# Side-chain swaps in a nanobody against a gamma-glutamyl cyclotransferase

The target is an AIG2-like gamma-glutamyl cyclotransferase from Gammaproteobacteria.

Target sequence: MDWYFAYGSNMNPARMQARGLMVLEAMPGCLPGYSLCFNKRAMDRAPGRAYANIRHARQDQVEGVLYRLQDAGEIAKLDHFEGTPIYYSRECLPVMTAHGVQAAWVYIANPAFREEGLLPSKDYLAHLLAGRELLSEAYWSALAALPVHPD

Starting nanobody, numbered sequentially: QVQLVETGGGLVQAGGSLRLSCAASGNIISITRMGWYRQAPGKQRELVAAISYRGRTEYADSVQGRFTISRDNAKNAVYLQMNSLTPEDTAVYFCNARIINLNVPEGTEDYWGQGTQVTVSS

A model of the two together, with the target as the first chain:
Amino acid sequence: MDWYFAYGSNMNPARMQARGLMVLEAMPGCLPGYSLCFNKRAMDRAPGRAYANIRHARQDQVEGVLYRLQDAGEIAKLDHFEGTPIYYSRECLPVMTAHGVQAAWVYIANPAFREEGLLPSKDYLAHLLAGRELLSEAYWSALAALPVHPD
Amino acid sequence: QVQLVETGGGLVQAGGSLRLSCAASGNIISITRMGWYRQAPGKQRELVAAISYRGRTEYADSVQGRFTISRDNAKNAVYLQMNSLTPEDTAVYFCNARIINLNVPEGTEDYWGQGTQVTVSS
């Protein structure tokens, strides 16, 4: 499978480029039945900080960027940055697009590294906000209003 | 790569209207933003209007309320409706498309049309 759905910092194309990801296509995608949360412990930062995760939520959806990777092996580069299989695992989920439903890899935080009450740092949230061109205005505005960790 | 072809420029009297069209071809699936920029002689190219893939619009202050940008994703085209034109709107208008390209710095790349002349006479 060569499709990947980004709902976190990889919505920022500059971050994907800096991480050496080779993609053929990028478009908006939506994952219904999930909500965005910030409950994955940021193991490379001071305590209290979180990275993005998703959780089941029947009446909600997660917006993001659906990438078509250069080939099926390309996802392994992301496994390194996501700390897979230790911190995140990837699942194959149906992502909705304007062109139909596309099965894609989605990273979900492993339960051992989830913690409630954490906040994203301002710099981390900025990566999600950089996805503005592919997000609905309502979704982007909700992200922009999120509380951030006070450094 | 993306190719952009503008149409609809020309000469119009002040107070008149024009509609610019721009058709995109090539690797159009990764276009995140399309828009119109303009450049008058001796001036820098400036944003006129832009529209995201999902329809979010942005306008220069000088054209707000007079110009309307729209996008037809099925035709891969962007349009600029220009009403209440004044001589200060005289410029070459360039179609722009921003595409995700992870082989370049910043992960995005801008493509430009050849430009179409708009001349507003008093």

Every effect on binding described here, like every structure, is computed rather than measured.

## E106->I

Q: What happens when E106, in the binder's CDR3, becomes isoleucine?

A: The swap is predicted to diminish binding, so the starting design remains the parent. E106 makes a backbone hydrogen bond with target A14, whereas the mutant cannot be placed reliably. A β-branched side chain may disfavor the loop shape behind that bond.

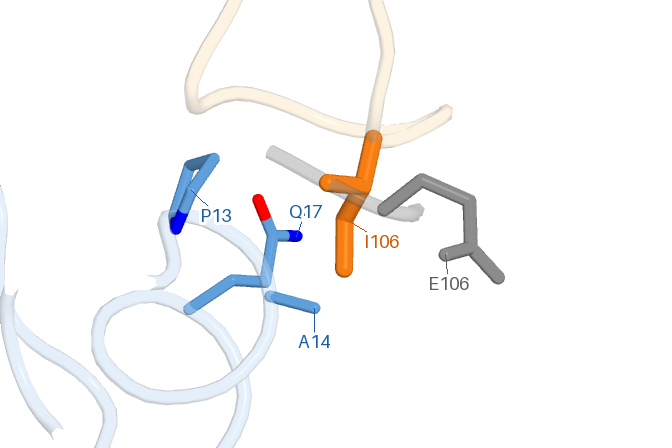
E106->I beside target P13, A14 and Q17, with the old side chain gray, the new one orange and target residues blue. Here and below, any dashes link polar atoms that lie close in one sampled model; the description keeps to bonds found in a majority of the models.

## E109->A

Q: What does trimming another CDR3 glutamate to alanine do?

A: It is predicted to boost binding, and this mutant becomes the parent. Neither residue touches the target steadily, so the effect is probably indirect. Elsewhere, the backbones of binder I29 and S30 gain hydrogen bonds to target E25, while binder T32 and R33 lose packing.

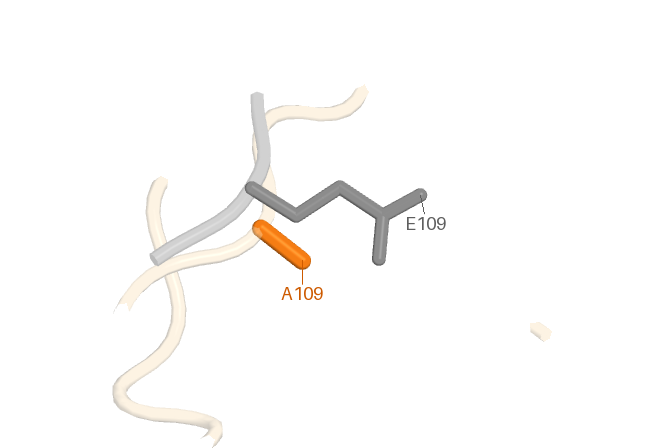
E109->A, with the old binder laid onto the new pose and no target residue close enough to draw.

## S30->Y/L102->M

Q: How does a tyrosine in CDR1 combine with a methionine in CDR3?

A: The pair is predicted to boost binding and is carried forward. Y30 trades serine's hydrogen bonds to target E25 and A26 for packing against A26 and L134. M102 keeps leucine's contacts with target P13, Q17 and V23, but not its backbone hydrogen bonds. Added nonpolar contact may help, though the pose shifts and neither swap can be credited alone.

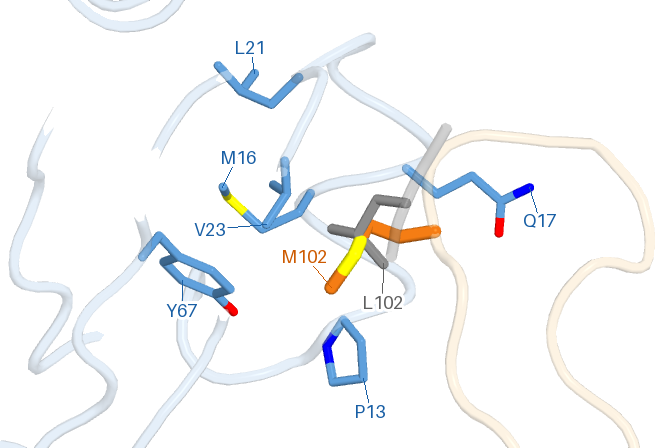
L102->M among target P13, M16, Q17, L21, V23 and Y67.

## Y30->Q

Q: What if that CDR1 tyrosine becomes glutamine?

A: A boost in binding is predicted, making this the parent. Q30 gives up target L134 but hydrogen-bonds to the backbone of A26. Binder I29 gains a backbone bond to A26 too, and binder R54 forms a salt bridge with target E63. The slimmer side chain may let CDR1 settle against the target's strand.

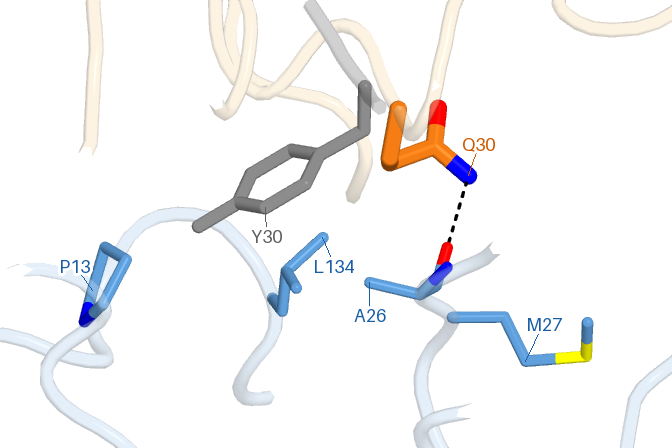
Y30->Q near target P13, A26, M27 and L134.

## R54->F

Q: How does phenylalanine compare with arginine at this CDR2 position?

A: Predicted binding is about the same, and the parent stays. F54 lies against target P28, L134, L135 and S136 as arginine does, without the salt bridge to E63 or the hydrogen bond to L134's backbone. Packing may matter more than charge here, although new contacts elsewhere could be compensating.

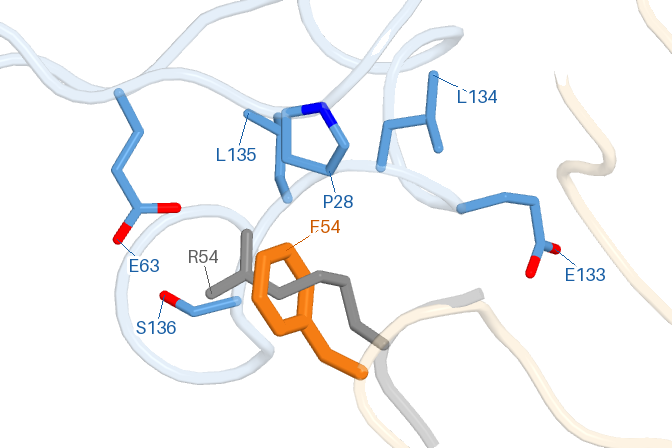
R54->F with target P28, E63 and E133 through S136.

## I29->E/G107->W

Q: What comes of an acid in CDR1 and a tryptophan in CDR3?

A: They are predicted to diminish binding greatly and are dropped. In the parent, I29 rests along target V23, L24 and E25, while G107 grazes P13, A14 and Q17. The mutant has no dependable pose. Glutamate might repel target E25, or tryptophan might overcrowd the loop.

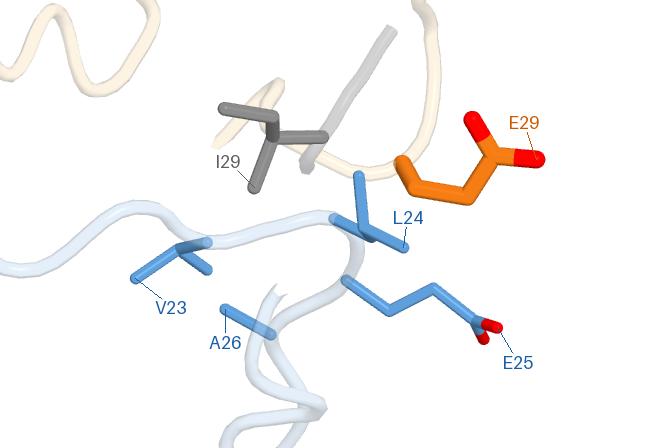
I29->E laid onto the parent's pose, beside target V23 through A26.

## R33->T/S52->D/P105->D

Q: What follows when each CDR shifts toward negative charge?

A: Binding is predicted to diminish sharply, so the parent stands. Binder S52 touches target E133, with binder R33 just reaching it, and binder P105 skims target A14 and Q17. No convincing complex emerges for the mutant. Repulsion between D52 and E133 is plausible, but the swaps cannot be separated.

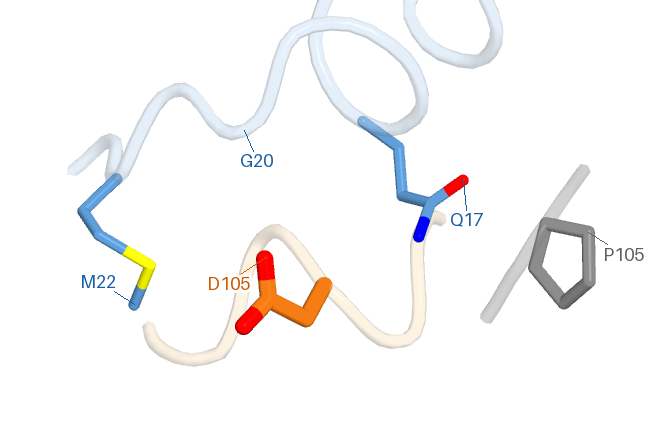
P105->D overlaid on the parent's pose, near target Q17, G20 and M22.

## T32->R/Y53->R/I100->M

Q: How does the binder fare with arginines in CDR1 and CDR2, plus methionine in CDR3?

A: This set is predicted to diminish binding steeply and is discarded. The parent's T32 meets target E133, its Y53 covers target P28 and L134, and its I100 touches target P13. The mutant's placement is uncertain. Arginine may suit the nonpolar patch under Y53 poorly, or be too long to replace T32.

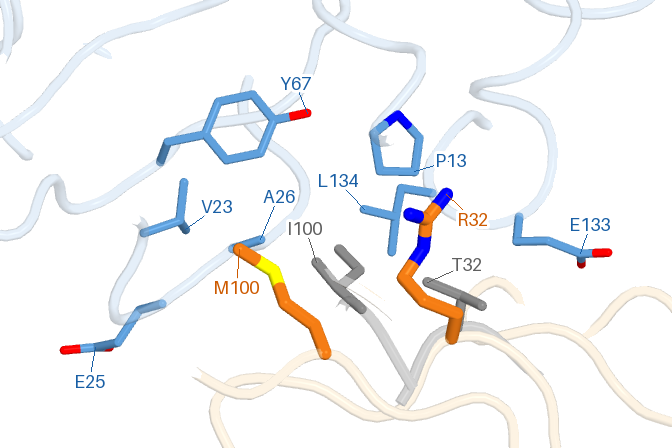
I100->M and T32->R laid onto the parent's pose, with target P13, A26, Y67, E133 and L134.

## R33->F

Q: What does phenylalanine alone do at CDR1 position 33?

A: It is predicted to diminish binding greatly, so R33 stays. Arginine only brushes target E133, yet the mutant finds no reliable pose. So light a contact does not explain the result. R33 may offer longer-range attraction to this acidic area or support the binder's own loops.

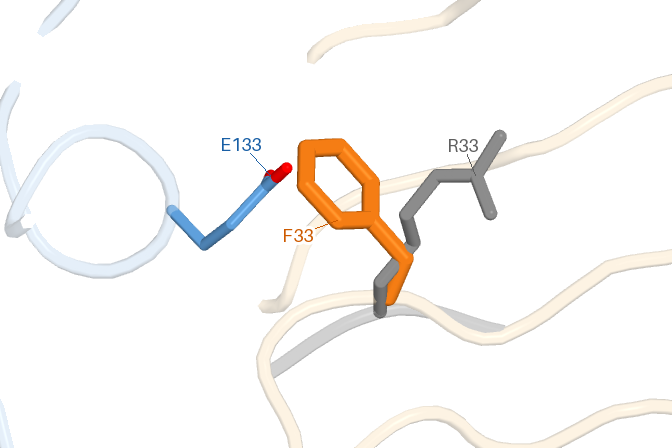
R33->F superposed on the parent's pose, beside target E133.

## S52->T/R54->Y/G107->A

Q: What about threonine and tyrosine in CDR2, with alanine in CDR3?

A: Together they are predicted to diminish binding severely, and none is kept. The parent sets S52 against target E133 and R54 against the patch around target L134, but the mutant cannot be positioned with confidence. Since position 54 tolerates phenylalanine, branching at 52 or lost glycine flexibility at 107 may be more to blame.

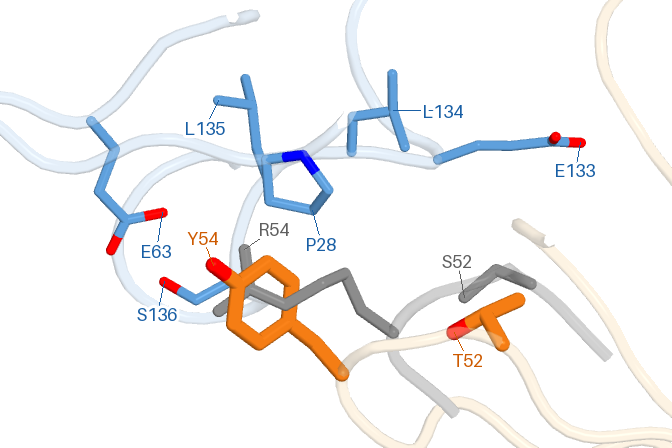
R54->Y and S52->T near target P28, E63 and E133 through S136.

## P105->L

Q: What happens when this CDR3 proline becomes leucine?

A: Predicted binding hardly moves, and the parent is retained. Either residue only skims target A14 and Q17, suggesting a peripheral position that does not need proline's rigid ring.

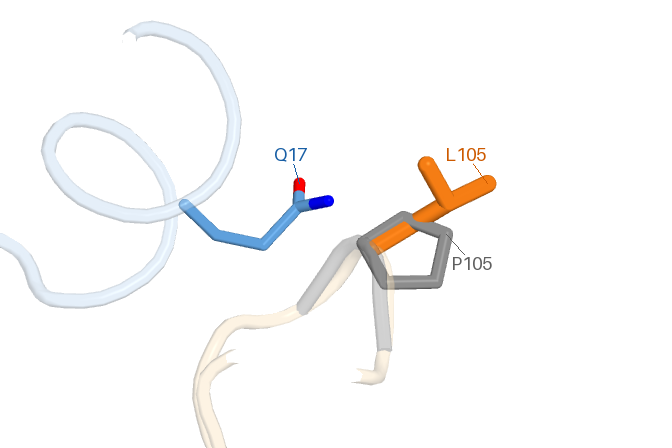
P105->L beside target Q17.

## Q30->Y/M102->Y

Q: How do tyrosines fare in both CDR1 and CDR3?

A: They are predicted to diminish binding greatly and are left behind. Y30 regains target L134 but loses the hydrogen bond to A26, undoing an earlier gain. Y102 leaves target Q17 and reaches A26 and Y67, while the binder's CDR2 loses contacts with target R132, E133 and L134. The rings may pry that side of the interface away.

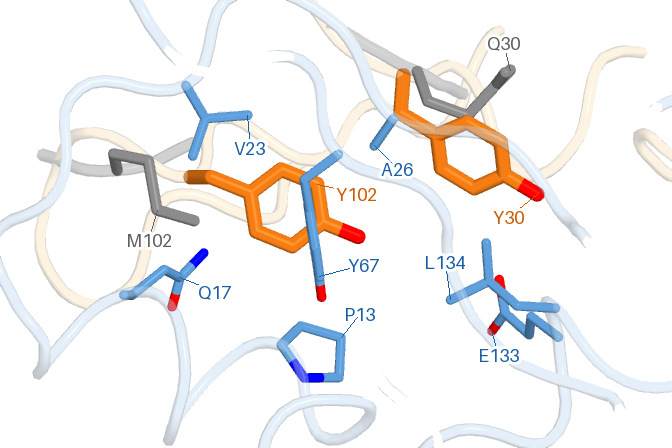
M102->Y and Q30->Y among target P13, Q17, V23, A26, Y67 and L134.

## R56->E/M102->Q

Q: What results from reversing a CDR2 charge and making CDR3 position 102 polar?

A: The combination is predicted to diminish binding, leaving the parent in place. E56 escapes the like charge of target R132 only to meet that of E137. Q102 hydrogen-bonds to the backbone of target L21 and V23 but abandons packing on P13, M16 and Q17. Binder R54 also loses its salt bridge. Either swap could be responsible.

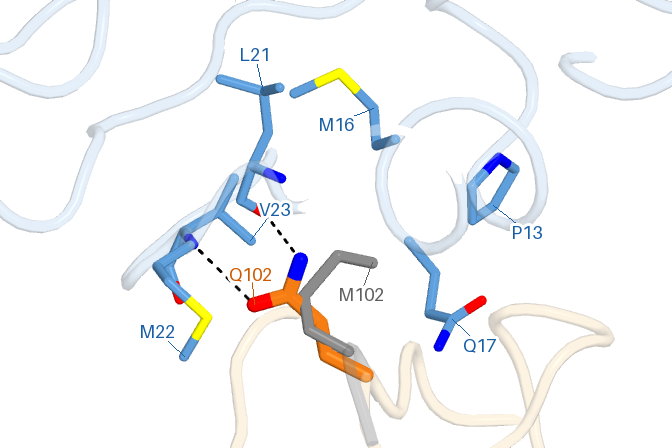
M102->Q with target P13, M16, Q17 and L21 through V23.

## I29->F/Q30->P

Q: What do phenylalanine and proline do side by side in CDR1?

A: Binding is predicted to diminish sharply, and neither is adopted. F29 still touches target V23 and L24 but loses E25, while P30 stays against target A26. Both positions lose their hydrogen bonds to A26's backbone, which suggests that the loop no longer fits the strand.

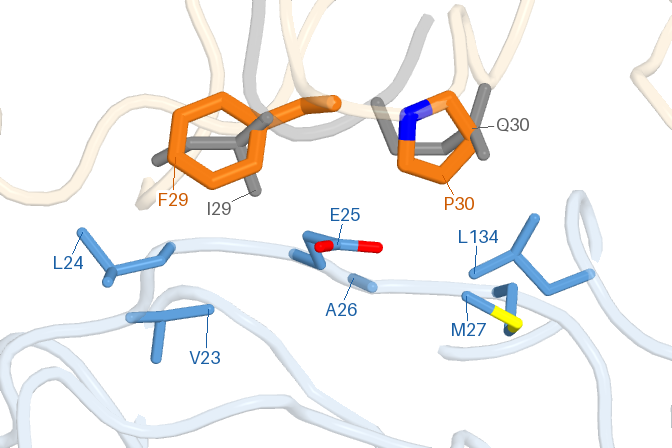
I29->F and Q30->P along target V23 through M27, with L134.

## I28->Y/R54->L/I100->M

Q: What is the effect of tyrosine in CDR1, leucine in CDR2 and methionine in CDR3?

A: Binding is predicted to stay roughly level, so the parent continues. Y28, like isoleucine, hardly reaches target L24. L54 keeps target P28, L134 and L135 without arginine's polar bonds, M100 extends from target P13 to A26 and Y67, and binder I29 loses its backbone bond. Gains and losses may cancel.

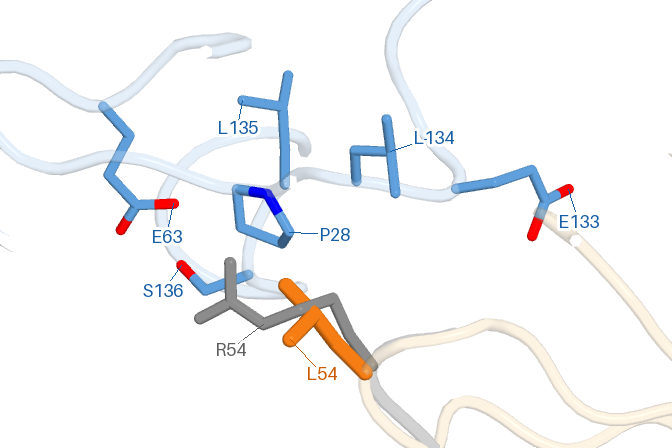
R54->L beside target P28, E63 and E133 through S136.

## Q30->I/S52->A/N103->S

Q: What if CDR1 and CDR2 each lose a polar group while CDR3 takes a serine?

A: The swaps are predicted to boost binding and are carried forward. I30 loses glutamine's hydrogen bond but spans target A26 and L134, and binder I29 keeps its backbone bond. A52 still touches target E133, with which binder R54 gains a backbone bond. Position 103 makes no lasting contact before or after. Compact nonpolar side chains may allow a closer fit, though no swap is isolated.

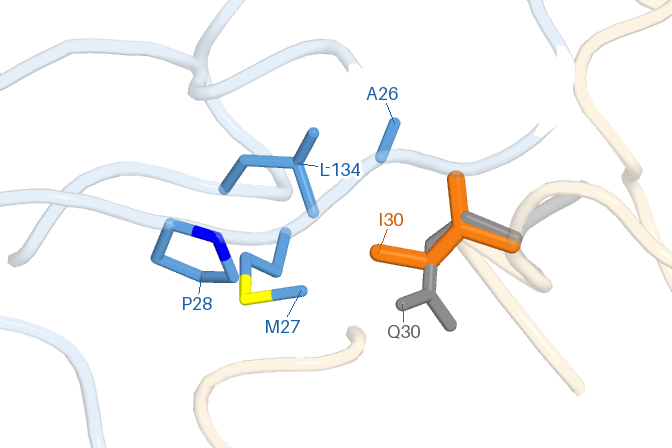
Q30->I among target A26, M27, P28 and L134.

## I29->V/P105->Y

Q: How does a shorter CDR1 side chain pair with a CDR3 tyrosine?

A: The pair is predicted to diminish binding greatly and is not kept. V29 retains packing from target V23 to A26 but loses the backbone bond to A26. The backbone of Y105 bonds to target Q17, while binder R54 loses its bond to target E133. The lost bonds may outweigh the new one, with either swap a possible cause.

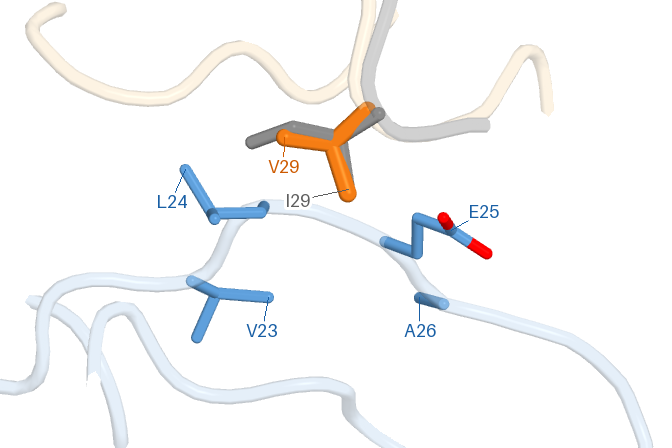
I29->V along target V23, L24, E25 and A26.

## What this target wants from a binder

The best design carries S30->I/S52->A/L102->M/N103->S/E109->A, which together are predicted to boost binding greatly over the start.

Final sequence: QVQLVETGGGLVQAGGSLRLSCAASGNIIIITRMGWYRQAPGKQRELVAAIAYRGRTEYADSVQGRFTISRDNAKNAVYLQMNSLTPEDTAVYFCNARIINMSVPEGTADYWGQGTQVTVSS

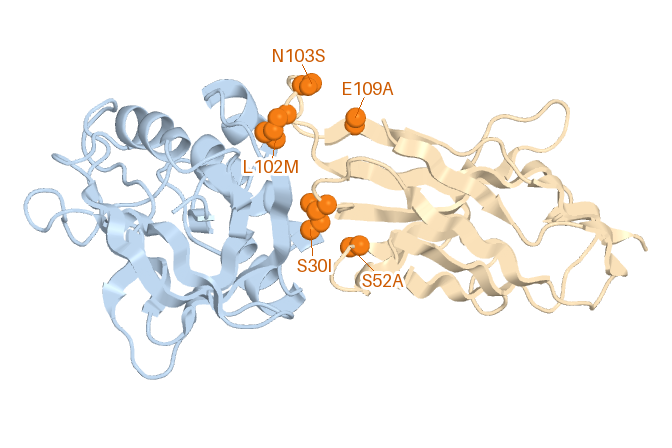
The final complex, with the target pale blue, the binder pale orange and side chains that differ from the start as orange spheres.

The predictions favor nonpolar packing supported by backbone hydrogen bonds. In CDR1, they favor isoleucine at 29, lying along target V23 to A26 and bonded to A26's backbone. At 30, glutamine outdoes tyrosine, and the best design uses isoleucine to span target A26 and L134. In CDR3, flexible, nonpolar M102 covers target P13, M16, Q17 and V23, with binder I100 and T108 also meeting P13. Alanine is preferred to glutamate at binder position 109.

Around target E133, the favored binder keeps T32, R33 and a small residue at 52. Its Y53 and R54 cover target P28 and L134, and position 54 also accepts a sizable nonpolar side chain. Binder R56 forms a salt bridge with target E137.

The predictions disfavor phenylalanine at binder position 33 and isoleucine at 106. With less certainty, because these swaps come in groups, they also argue against replacing I29 or G107, acids at 52 or 56, arginines at 32 and 53, proline at 30, and tyrosine or glutamine at 102.